The antibody Fv covered a surface of loops and short helical stretches on a bacterial dinitrogenase iron-molybdenum cofactor biosynthesis domain-containing protein. The site took in a charged loop, a glycine-rich segment and a turn rich in proline and asparagine.

Target sequence: MKIFIAGKGKSLNEMVDDRFARCGYFVTYDTEKRDIVSFEENPYKEGTGGVGVKVANYIINNGFEAAIGPEPGPNSANILKEAGIKVYVFHGHIQDAVESFLKENEK

Starting Fv: VH: EVQLQQSGTVLARPGASVKMSCEASGYTFTNYRMHWLKKRPGQGLEWIGTIDPYYGSTSYNQRFKGKAKLTAVTSTSTAYMELSSLTNEDSAVYYCTRGRDEDDDDSSMEYWGQGTTLTVSS VL: DIQMTQTTSSLSASLGDRVTISCRASQDIGNFLTWYQQKPDGTVKLLIYYANKLQSGVPSRFSGSGSGTDYSLTISNLEQEDVANYFCQQTYSEDLTFGGGTKLEIK

A model of the two together, with the target as the first chain:
Amino acid sequence: MKIFIAGKGKSLNEMVDDRFARCGYFVTYDTEKRDIVSFEENPYKEGTGGVGVKVANYIINNGFEAAIGPEPGPNSANILKEAGIKVYVFHGHIQDAVESFLKENEK
Amino acid sequence: EVQLQQSGTVLARPGASVKMSCEASGYTFTNYRMHWLKKRPGQGLEWIGTIDPYYGSTSYNQRFKGKAKLTAVTSTSTAYMELSSLTNEDSAVYYCTRGRDEDDDDSSMEYWGQGTTLTVSS
Amino acid sequence: DIQMTQTTSSLSASLGDRVTISCRASQDIGNFLTWYQQKPDGTVKLLIYYANKLQSGVPSRFSGSGSGTDYSLTISNLEQEDVANYFCQQTYSEDLTFGGGTKLEIK
Repeated sequence: MKIFIAGKGKSLNEMVDDRFARCGYFVTYDTEKRDIVSFEENPYKEGTGGVGVKVANYIINNGFEAAIGPEPGPNSANILKEAGIKVYVFHGHIQDAVESFLKENEK
Repeated sequence: EVQLQQSGTVLARPGASVKMSCEASGYTFTNYRMHWLKKRPGQGLEWIGTIDPYYGSTSYNQRFKGKAKLTAVTSTSTAYMELSSLTNEDSAVYYCTRGRDEDDDDSSMEYWGQGTTLTVSS
Repeated sequence: DIQMTQTTSSLSASLGDRVTISCRASQDIGNFLTWYQQKPDGTVKLLIYYANKLQSGVPSRFSGSGSGTDYSLTISNLEQEDVANYFCQQTYSEDLTFGGGTKLEIK
């Protein structure tokens, strides 16, 4: 299963960002591989208008089943909820966010 | 309580430049982008541009490129807009605004300054 | 640019009435539409975001509806304090645009 993480930077030692839709990096975690499979710079982070929707659509269109990040804004939250994608709110290092998610979700 | 306090009324001659201010309080200035709008009588609002005080980056309506320059001073939590080469068409009320959400929906404008009136006359 | 059109520039109604103010976009804006109230003293209040979500602190007699290109603001049970200019805004594109406004008066 693919998990989206709103990351501040390009490594496990970086933090989950303080901004959901304007996070620094889109981080992809694969629960079957038990590894992060990509870090992609967020192309929308400095845009004006529609950022929350564009990021929510990115998450949906790329087959993510859950997301980890700060509290999402109302547009992102509503769209993800309607798509059945749960957002796990976490503050801390990306590595710790993954560990916390796995513990909560029992494989 | 979030407040956006704008500088006072400006009277100017054609060809001059003016710089107006928007002082923010009640929130962490660098967490939110700030928009600037123009309102002329009988017309709808026009978006001039947006500044992100965290990055110092700006985005402009193409119609205002070269006319408006947005800056911010984080130590005083103050945004500025400079309008250059003034004409009668620049006579308007100008607003600074902040979005409702720092991240996701920062374009729906929850907080508004009181407006700065600029009058350009020959 | 996405043009936002409010064809009714002024509207007169009685206390207790229900009124509907229309806003049309020149293209589909995906419910990224916000409604504002500007009182005669110049103060502006955000009423509705994402076409139909009520902003915190706004009375429930305000409601938003519509989709695609056609949107409406409905005010039920008109009160004297509702005398104001009402305008819409699209937040779909990075180039933000506004409707021309509808001035509501009560007789």

All structures and binding effects here were computed, and none was measured. Binder residues carry HC (heavy chain) or LC (light chain), numbered sequentially along each chain, and unprefixed residues are the target's. Each variant was built on, and compared with, the baseline, the best design up to that point.

## Variant 1: LC 32

LC Phe32Ser made for a better predicted binder. The CDR-L1 ring had rested against Val53 and Asn75, whereas serine only grazed Val53. HC Glu102 gained a salt bridge with Arg19 and HC Asp104 reached Pro74, so removing bulk may have let CDR-H3 settle. This became the baseline.

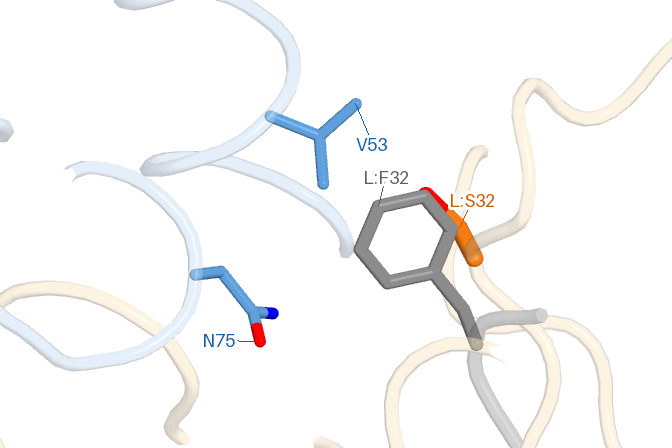
LC Phe32Ser beside Val53 and Asn75, with the old side chain gray, the new one orange and target residues blue. In every panel, a dashed line is a polar contact in that particular model; only those that persist from model to model count as bonds in the text.

## Variant 2: LC 91

LC Thr91Ser likely tightened binding and was kept. This CDR-L3 position hydrogen-bonded to Gly50 backbone to backbone, with or without threonine's methyl group. Elsewhere, HC Asn31 gained a bond to Arg19 and HC Ser57 to Glu46, while HC Glu102 lost its salt bridge. No single contact explained the gain.

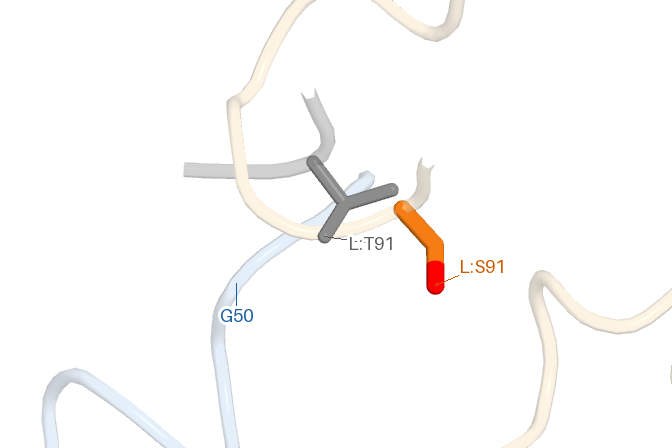
LC Thr91Ser beside Gly50.

## Variant 3: HC 103

HC Asp103Asn was predicted to lower affinity sharply. In CDR-H3, the aspartate had hydrogen-bonded to the backbone of Phe20, Ala21 and Arg22. Such a run of backbone NH groups suits a carboxylate, and a neutral amide probably could not fill that role. The variant could not be placed reliably on the target.

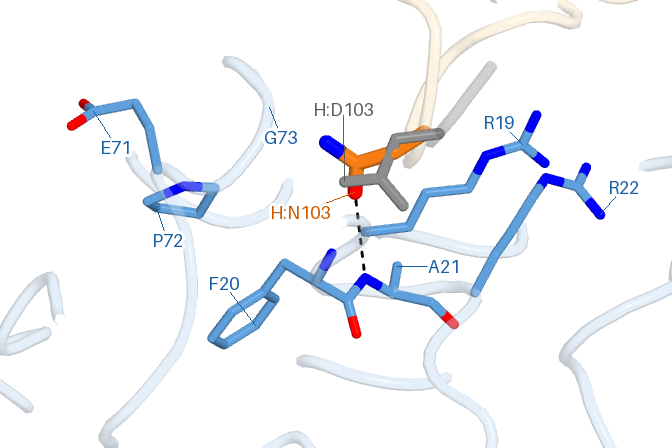
HC Asp103Asn with Arg19 to Arg22 and Glu71 to Gly73.

## Variant 4: HC 103

With HC Asp103Trp introduced, binding was expected to weaken greatly. Again no trustworthy complex emerged. The bulky indole had no way to accept the backbone hydrogen bonds that aspartate had taken.

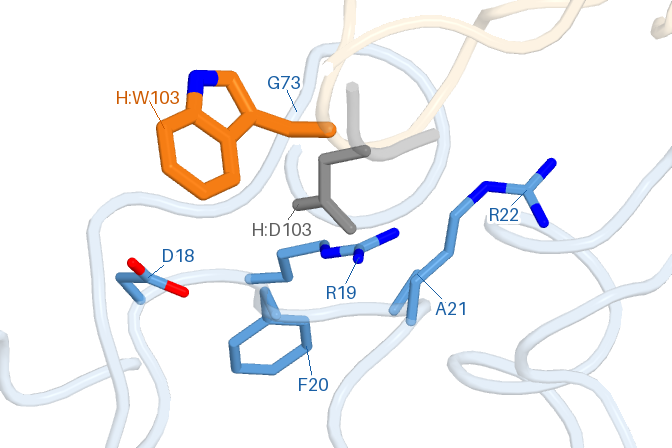
HC Asp103Trp with Asp18 to Arg22 and Gly73.

## Variant 5: LC 50

With LC Tyr50Arg, the Fv was modelled to bind far worse. The CDR-L2 tyrosine had lain against Pro74, Asn75 and Asn78, and the variant's placement was uncertain. A flexible cation was presumably a poor substitute for a flat ring on this uncharged patch.

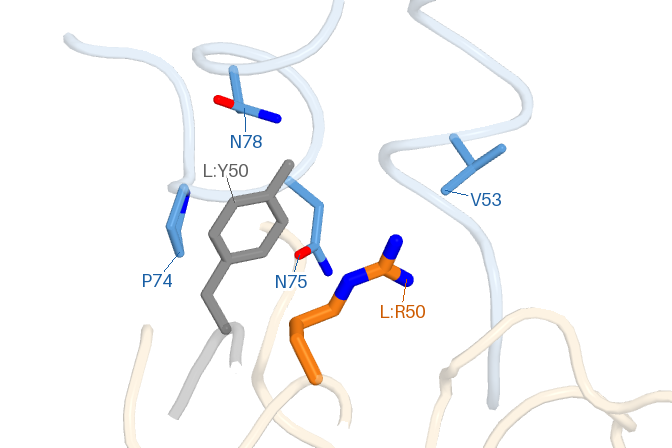
LC Tyr50Arg with Val53, Pro74, Asn75 and Asn78.

## Variant 6: HC 56, 103 and LC 53, 94

HC Gly56Asp, HC Asp103Asn, LC Lys53Arg and LC Glu94Asp together made for a much worse predicted binder. HC Asn103 left the Phe20 to Arg22 backbone for that of Glu71. LC Arg53 gained a salt bridge with Glu82, LC Asp94 kept the one with Lys54, and HC 56 stayed out of contact. Given variant 3, losing HC Asp103 was the likeliest cause.

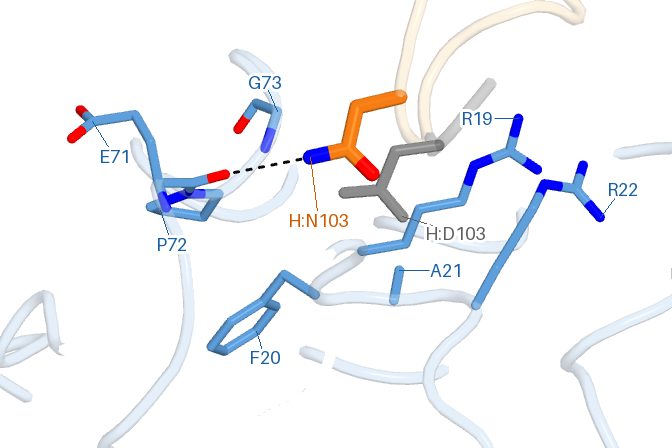
HC Asp103Asn with Arg19 to Arg22 and Glu71 to Gly73.

## Variant 7: HC 55, 102, 103 and LC 91

HC Tyr55Asp, HC Glu102Tyr, HC Asp103Ser and LC Ser91Pro likely left the binder far looser. HC Ser103 held only a bond from its own backbone to Arg22. HC Tyr102 added one to the Asp18 backbone, HC Asp55 lost a faint contact with Glu46, and LC Pro91 still bonded to Gly50. The missing HC 103 carboxylate was again suspect, though not isolated.

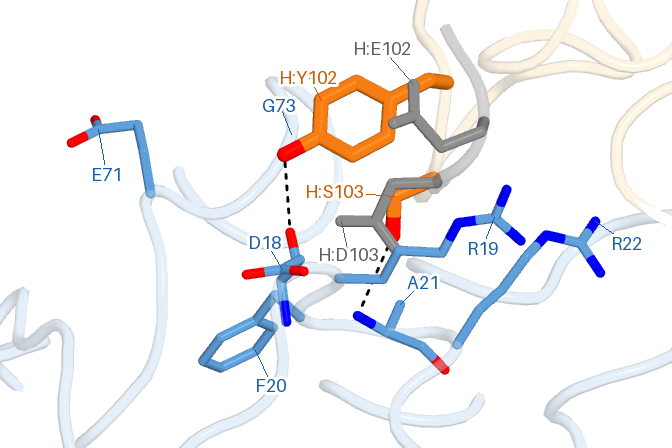
HC Asp103Ser and HC Glu102Tyr with Asp18 to Arg22, Glu71 and Gly73.

## Variant 8: HC 106

HC Asp106Gln was computed to be affinity-lowering. The CDR-H3 aspartate had formed a salt bridge with Arg22, while glutamine only brushed Arg19 and Arg22. Charge pairing with this arginine appeared to matter in this pose.

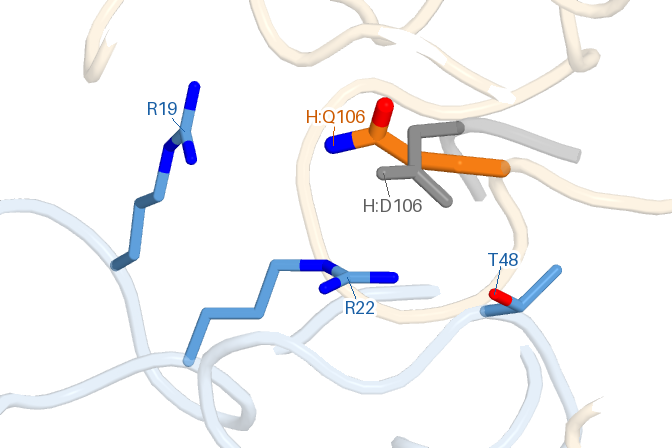
HC Asp106Gln with Arg19, Arg22 and Thr48.

## Variant 9: HC 55 and LC 32, 49, 96

When HC Tyr55Val, LC Ser32Ala, LC Tyr49Glu and LC Leu96Pro were introduced, predicted binding weakened severely. LC Ser32 had hydrogen-bonded to Asn75, LC Tyr49 had touched Pro74, LC Leu96 had met Thr48, and HC Tyr55 had skimmed Glu46. Without a dependable model of the complex, the damage could not be apportioned.

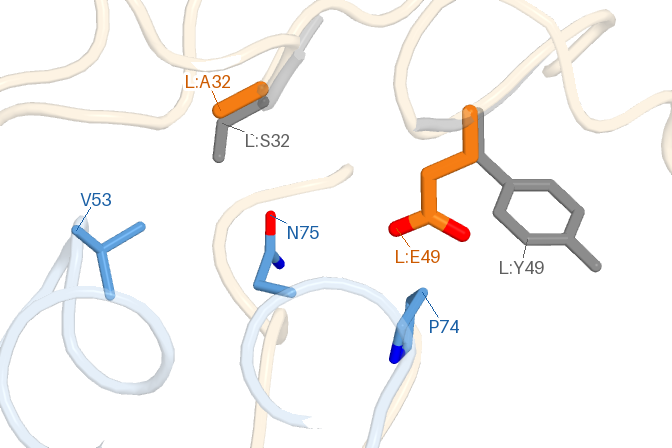
LC Ser32Ala and LC Tyr49Glu, laid onto the baseline pose, with Val53, Pro74 and Asn75.

## Variant 10: LC 32, 50, 53, 93

With LC Ser32Asn, Tyr50Phe, Lys53Arg and Ser93Ala, the Fv was expected to bind worse. LC Asn32 lost the hydrogen bond to Asn75, and LC Phe50 traded Pro74 and Asn78 for Val53. LC Arg53 leaned more closely on Asn78, while LC 93 remained peripheral. A poorer fit around Asn75 was a plausible cause.

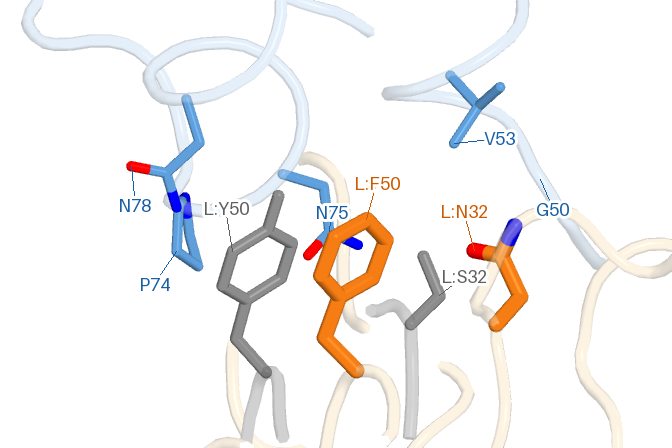
LC Tyr50Phe and LC Ser32Asn with Gly50, Val53, Pro74, Asn75 and Asn78.

## Variant 11: HC 33

HC Arg33Asn made for a far worse binder in the prediction. Despite their like charges, the CDR-H1 arginine had lain against Arg22, and it had also hydrogen-bonded to the Gly47 backbone. Asparagine hardly reached either. The long side chain's contacts apparently outweighed any repulsion.

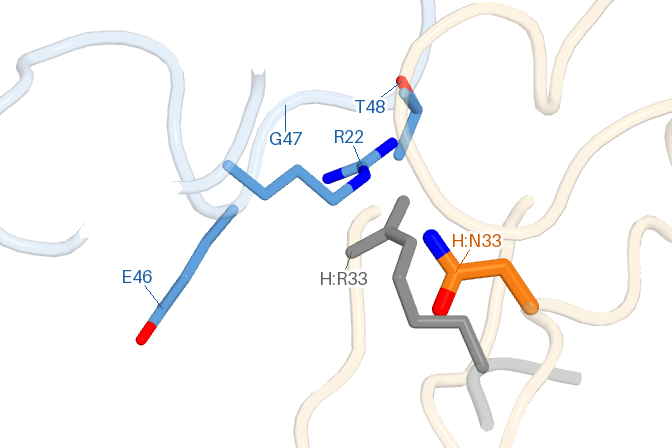
HC Arg33Asn with Arg22, Glu46, Gly47 and Thr48.

## Variant 12: HC 54, 99, 102, 103

HC Tyr54Arg, Gly99Asp, Glu102Lys and Asp103Asn likely made the binder tighter, and all were carried forward. In CDR-H2, HC Arg54 formed salt bridges with Asp17 and Asp18 where tyrosine had made no lasting contact, although it also neared the positive Lys8 and Arg19. HC Lys102 paired with Asp18, HC Asn103 bonded to the Glu71 backbone, and HC 99 remained out of contact.

The pose shifted, bringing HC Asp52 into a salt bridge with Arg19 and HC Tyr55 against Lys45. The new charge pairs may have made HC Asp103 dispensable, but no mutation could be credited alone.

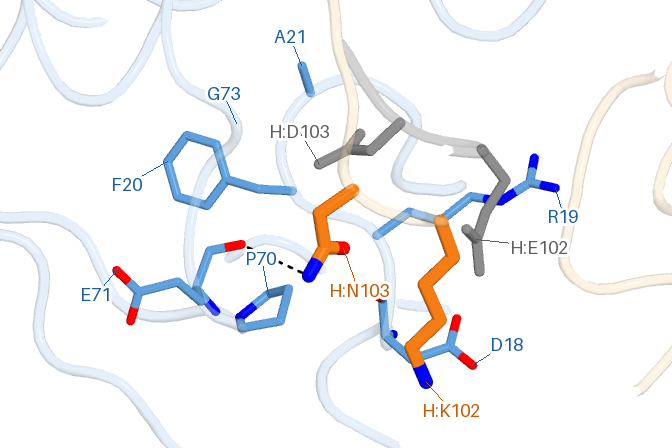
HC Asp103Asn and HC Glu102Lys with Asp18 to Ala21, Pro70, Glu71 and Gly73.

## Variant 13: LC 53

LC Lys53Arg was predicted to be affinity-lowering. The CDR-L2 lysine had just skimmed Pro74, and arginine made no persistent contact. So small a difference did not explain the loss.

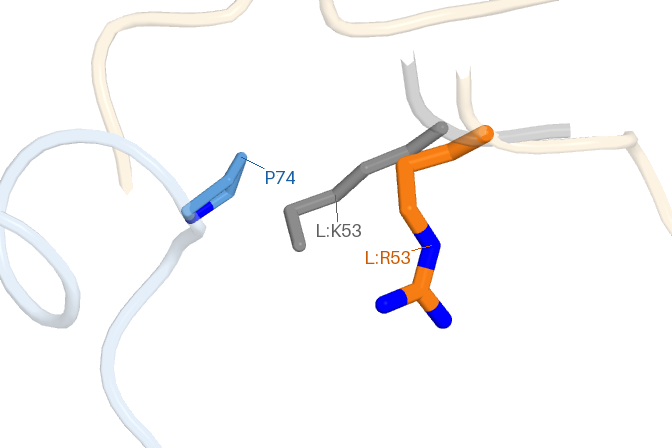
LC Lys53Arg near Pro74.

## Variant 14: HC 55

Introducing HC Tyr55Met weakened modelled binding. In the shifted pose, the tyrosine had hydrogen-bonded to the Arg22 backbone and lain along Lys45 and Glu46. Methionine, lacking both hydroxyl and ring, kept none of this, and HC Ser59 also lost its bond to Thr48.

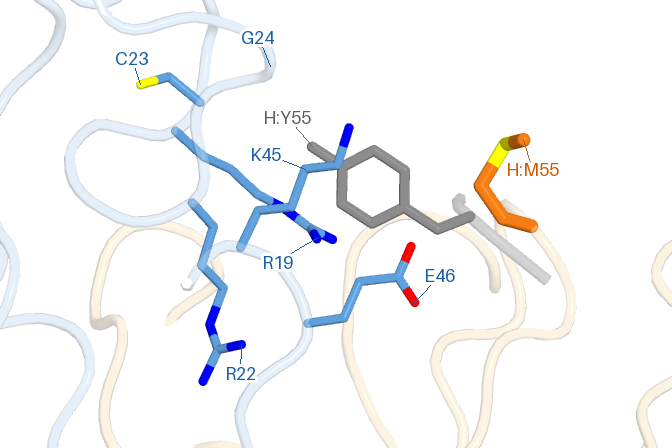
HC Tyr55Met with Arg19, Arg22 to Gly24, Lys45 and Glu46.

## Variant 15: LC 92

With LC Tyr92Leu, the Fv was computed to bind better, and this became the baseline. The backbone hydrogen bond from CDR-L3 to Gly50 survived, while contact with Val53 disappeared. The ring was evidently unnecessary, but the contacts did not reveal why leucine was preferred.

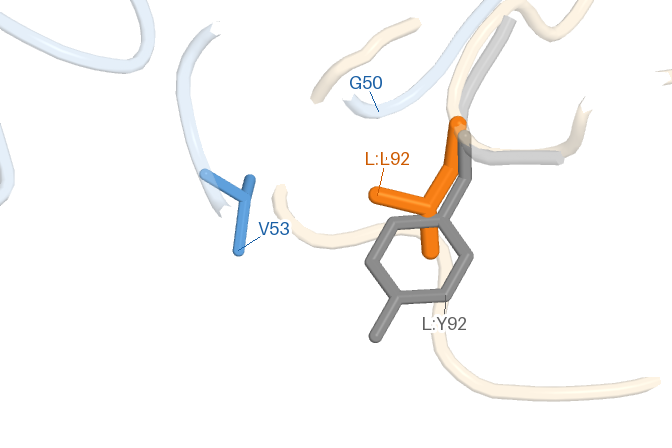
LC Tyr92Leu with Gly50 and Val53.

## Variant 16: HC 59, 104 and LC 32, 96

HC Ser59Pro, HC Asp104Phe, LC Ser32Gly and LC Leu96Phe made for a much poorer predicted binder. HC Pro59 lost hydrogen bonds to Glu46 and Thr48, LC Gly32 lost the one to Asn75, and LC Phe96 scarcely met Thr48. HC Phe104 pressed against Arg19 and Arg22, while the salt bridge from HC Lys102 to Asp18 broke. The added hydrophobic contact seemingly could not repay these polar losses.

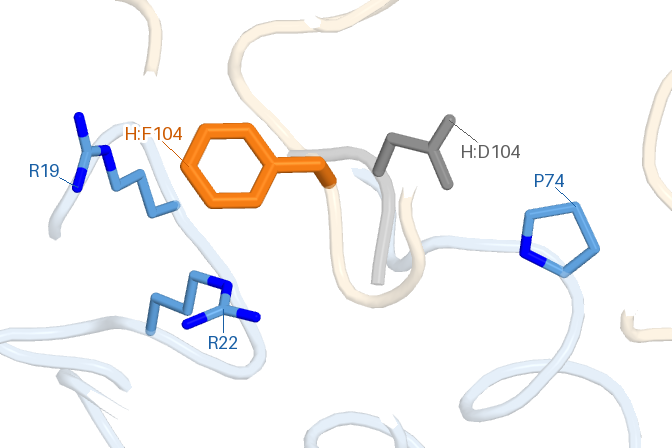
HC Asp104Phe with Arg19, Arg22 and Pro74.

## Variant 17: LC 53

LC Lys53Arg, now alongside LC Leu92, likely left binding neither tighter nor looser and was not kept. Both side chains only grazed Pro74, and LC Tyr50 lost its packing against Asn78. As in variant 13, arginine offered no predicted benefit at this edge of the interface.

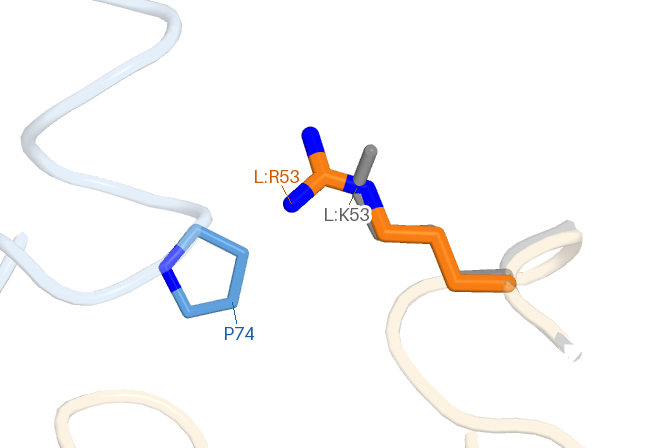
LC Lys53Arg near Pro74.

## What the predictions favored

Variant 15 was the best design, with a confidently modelled interface and far better predicted binding than the start. It carried HC Tyr54Arg, Gly99Asp, Glu102Lys and Asp103Asn, plus LC Phe32Ser, Thr91Ser and Tyr92Leu.

Final Fv: VH: EVQLQQSGTVLARPGASVKMSCEASGYTFTNYRMHWLKKRPGQGLEWIGTIDPRYGSTSYNQRFKGKAKLTAVTSTSTAYMELSSLTNEDSAVYYCTRDRDKNDDDSSMEYWGQGTTLTVSS VL: DIQMTQTTSSLSASLGDRVTISCRASQDIGNSLTWYQQKPDGTVKLLIYYANKLQSGVPSRFSGSGSGTDYSLTISNLEQEDVANYFCQQSLSEDLTFGGGTKLEIK

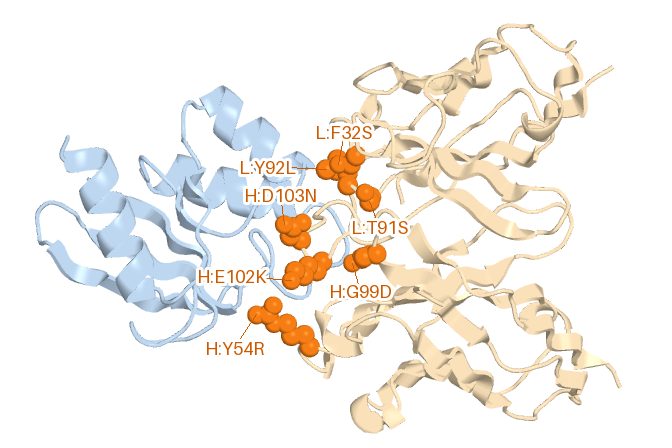
The final complex, with the target pale blue, the binder pale orange and mutated side chains as orange spheres.

At the charged loop, the predictions favored a design with cations at HC 54 and HC 102 facing Asp17 and Asp18, and HC Asp52 facing Arg19. Arg22 was best met by the long HC Arg33 and the hydroxyl-bearing ring of HC Tyr55. The original pose also relied on aspartates at HC 103 and HC 106, and asparagine at HC 103 was tolerated only with the accompanying mutations and shifted pose.

The glycine-rich segment was held by HC Ser59, HC Trp47 and LC Leu96 around Thr48, and by the backbones of LC 91 and LC 92 at Gly50, where serine and leucine were preferred. LC Glu94 paired with Lys54 nearby. Around Asn75, the models favored a small hydrogen-bonding serine at LC 32 and tyrosine at LC 50, with HC Asp105 bonding to Asn75 and Ser76.

The predictions argued against a bulky ring at LC 32, arginine at LC 50, shortening HC Arg33, and removing a hydrogen-bonding or charged anchor without supplying another.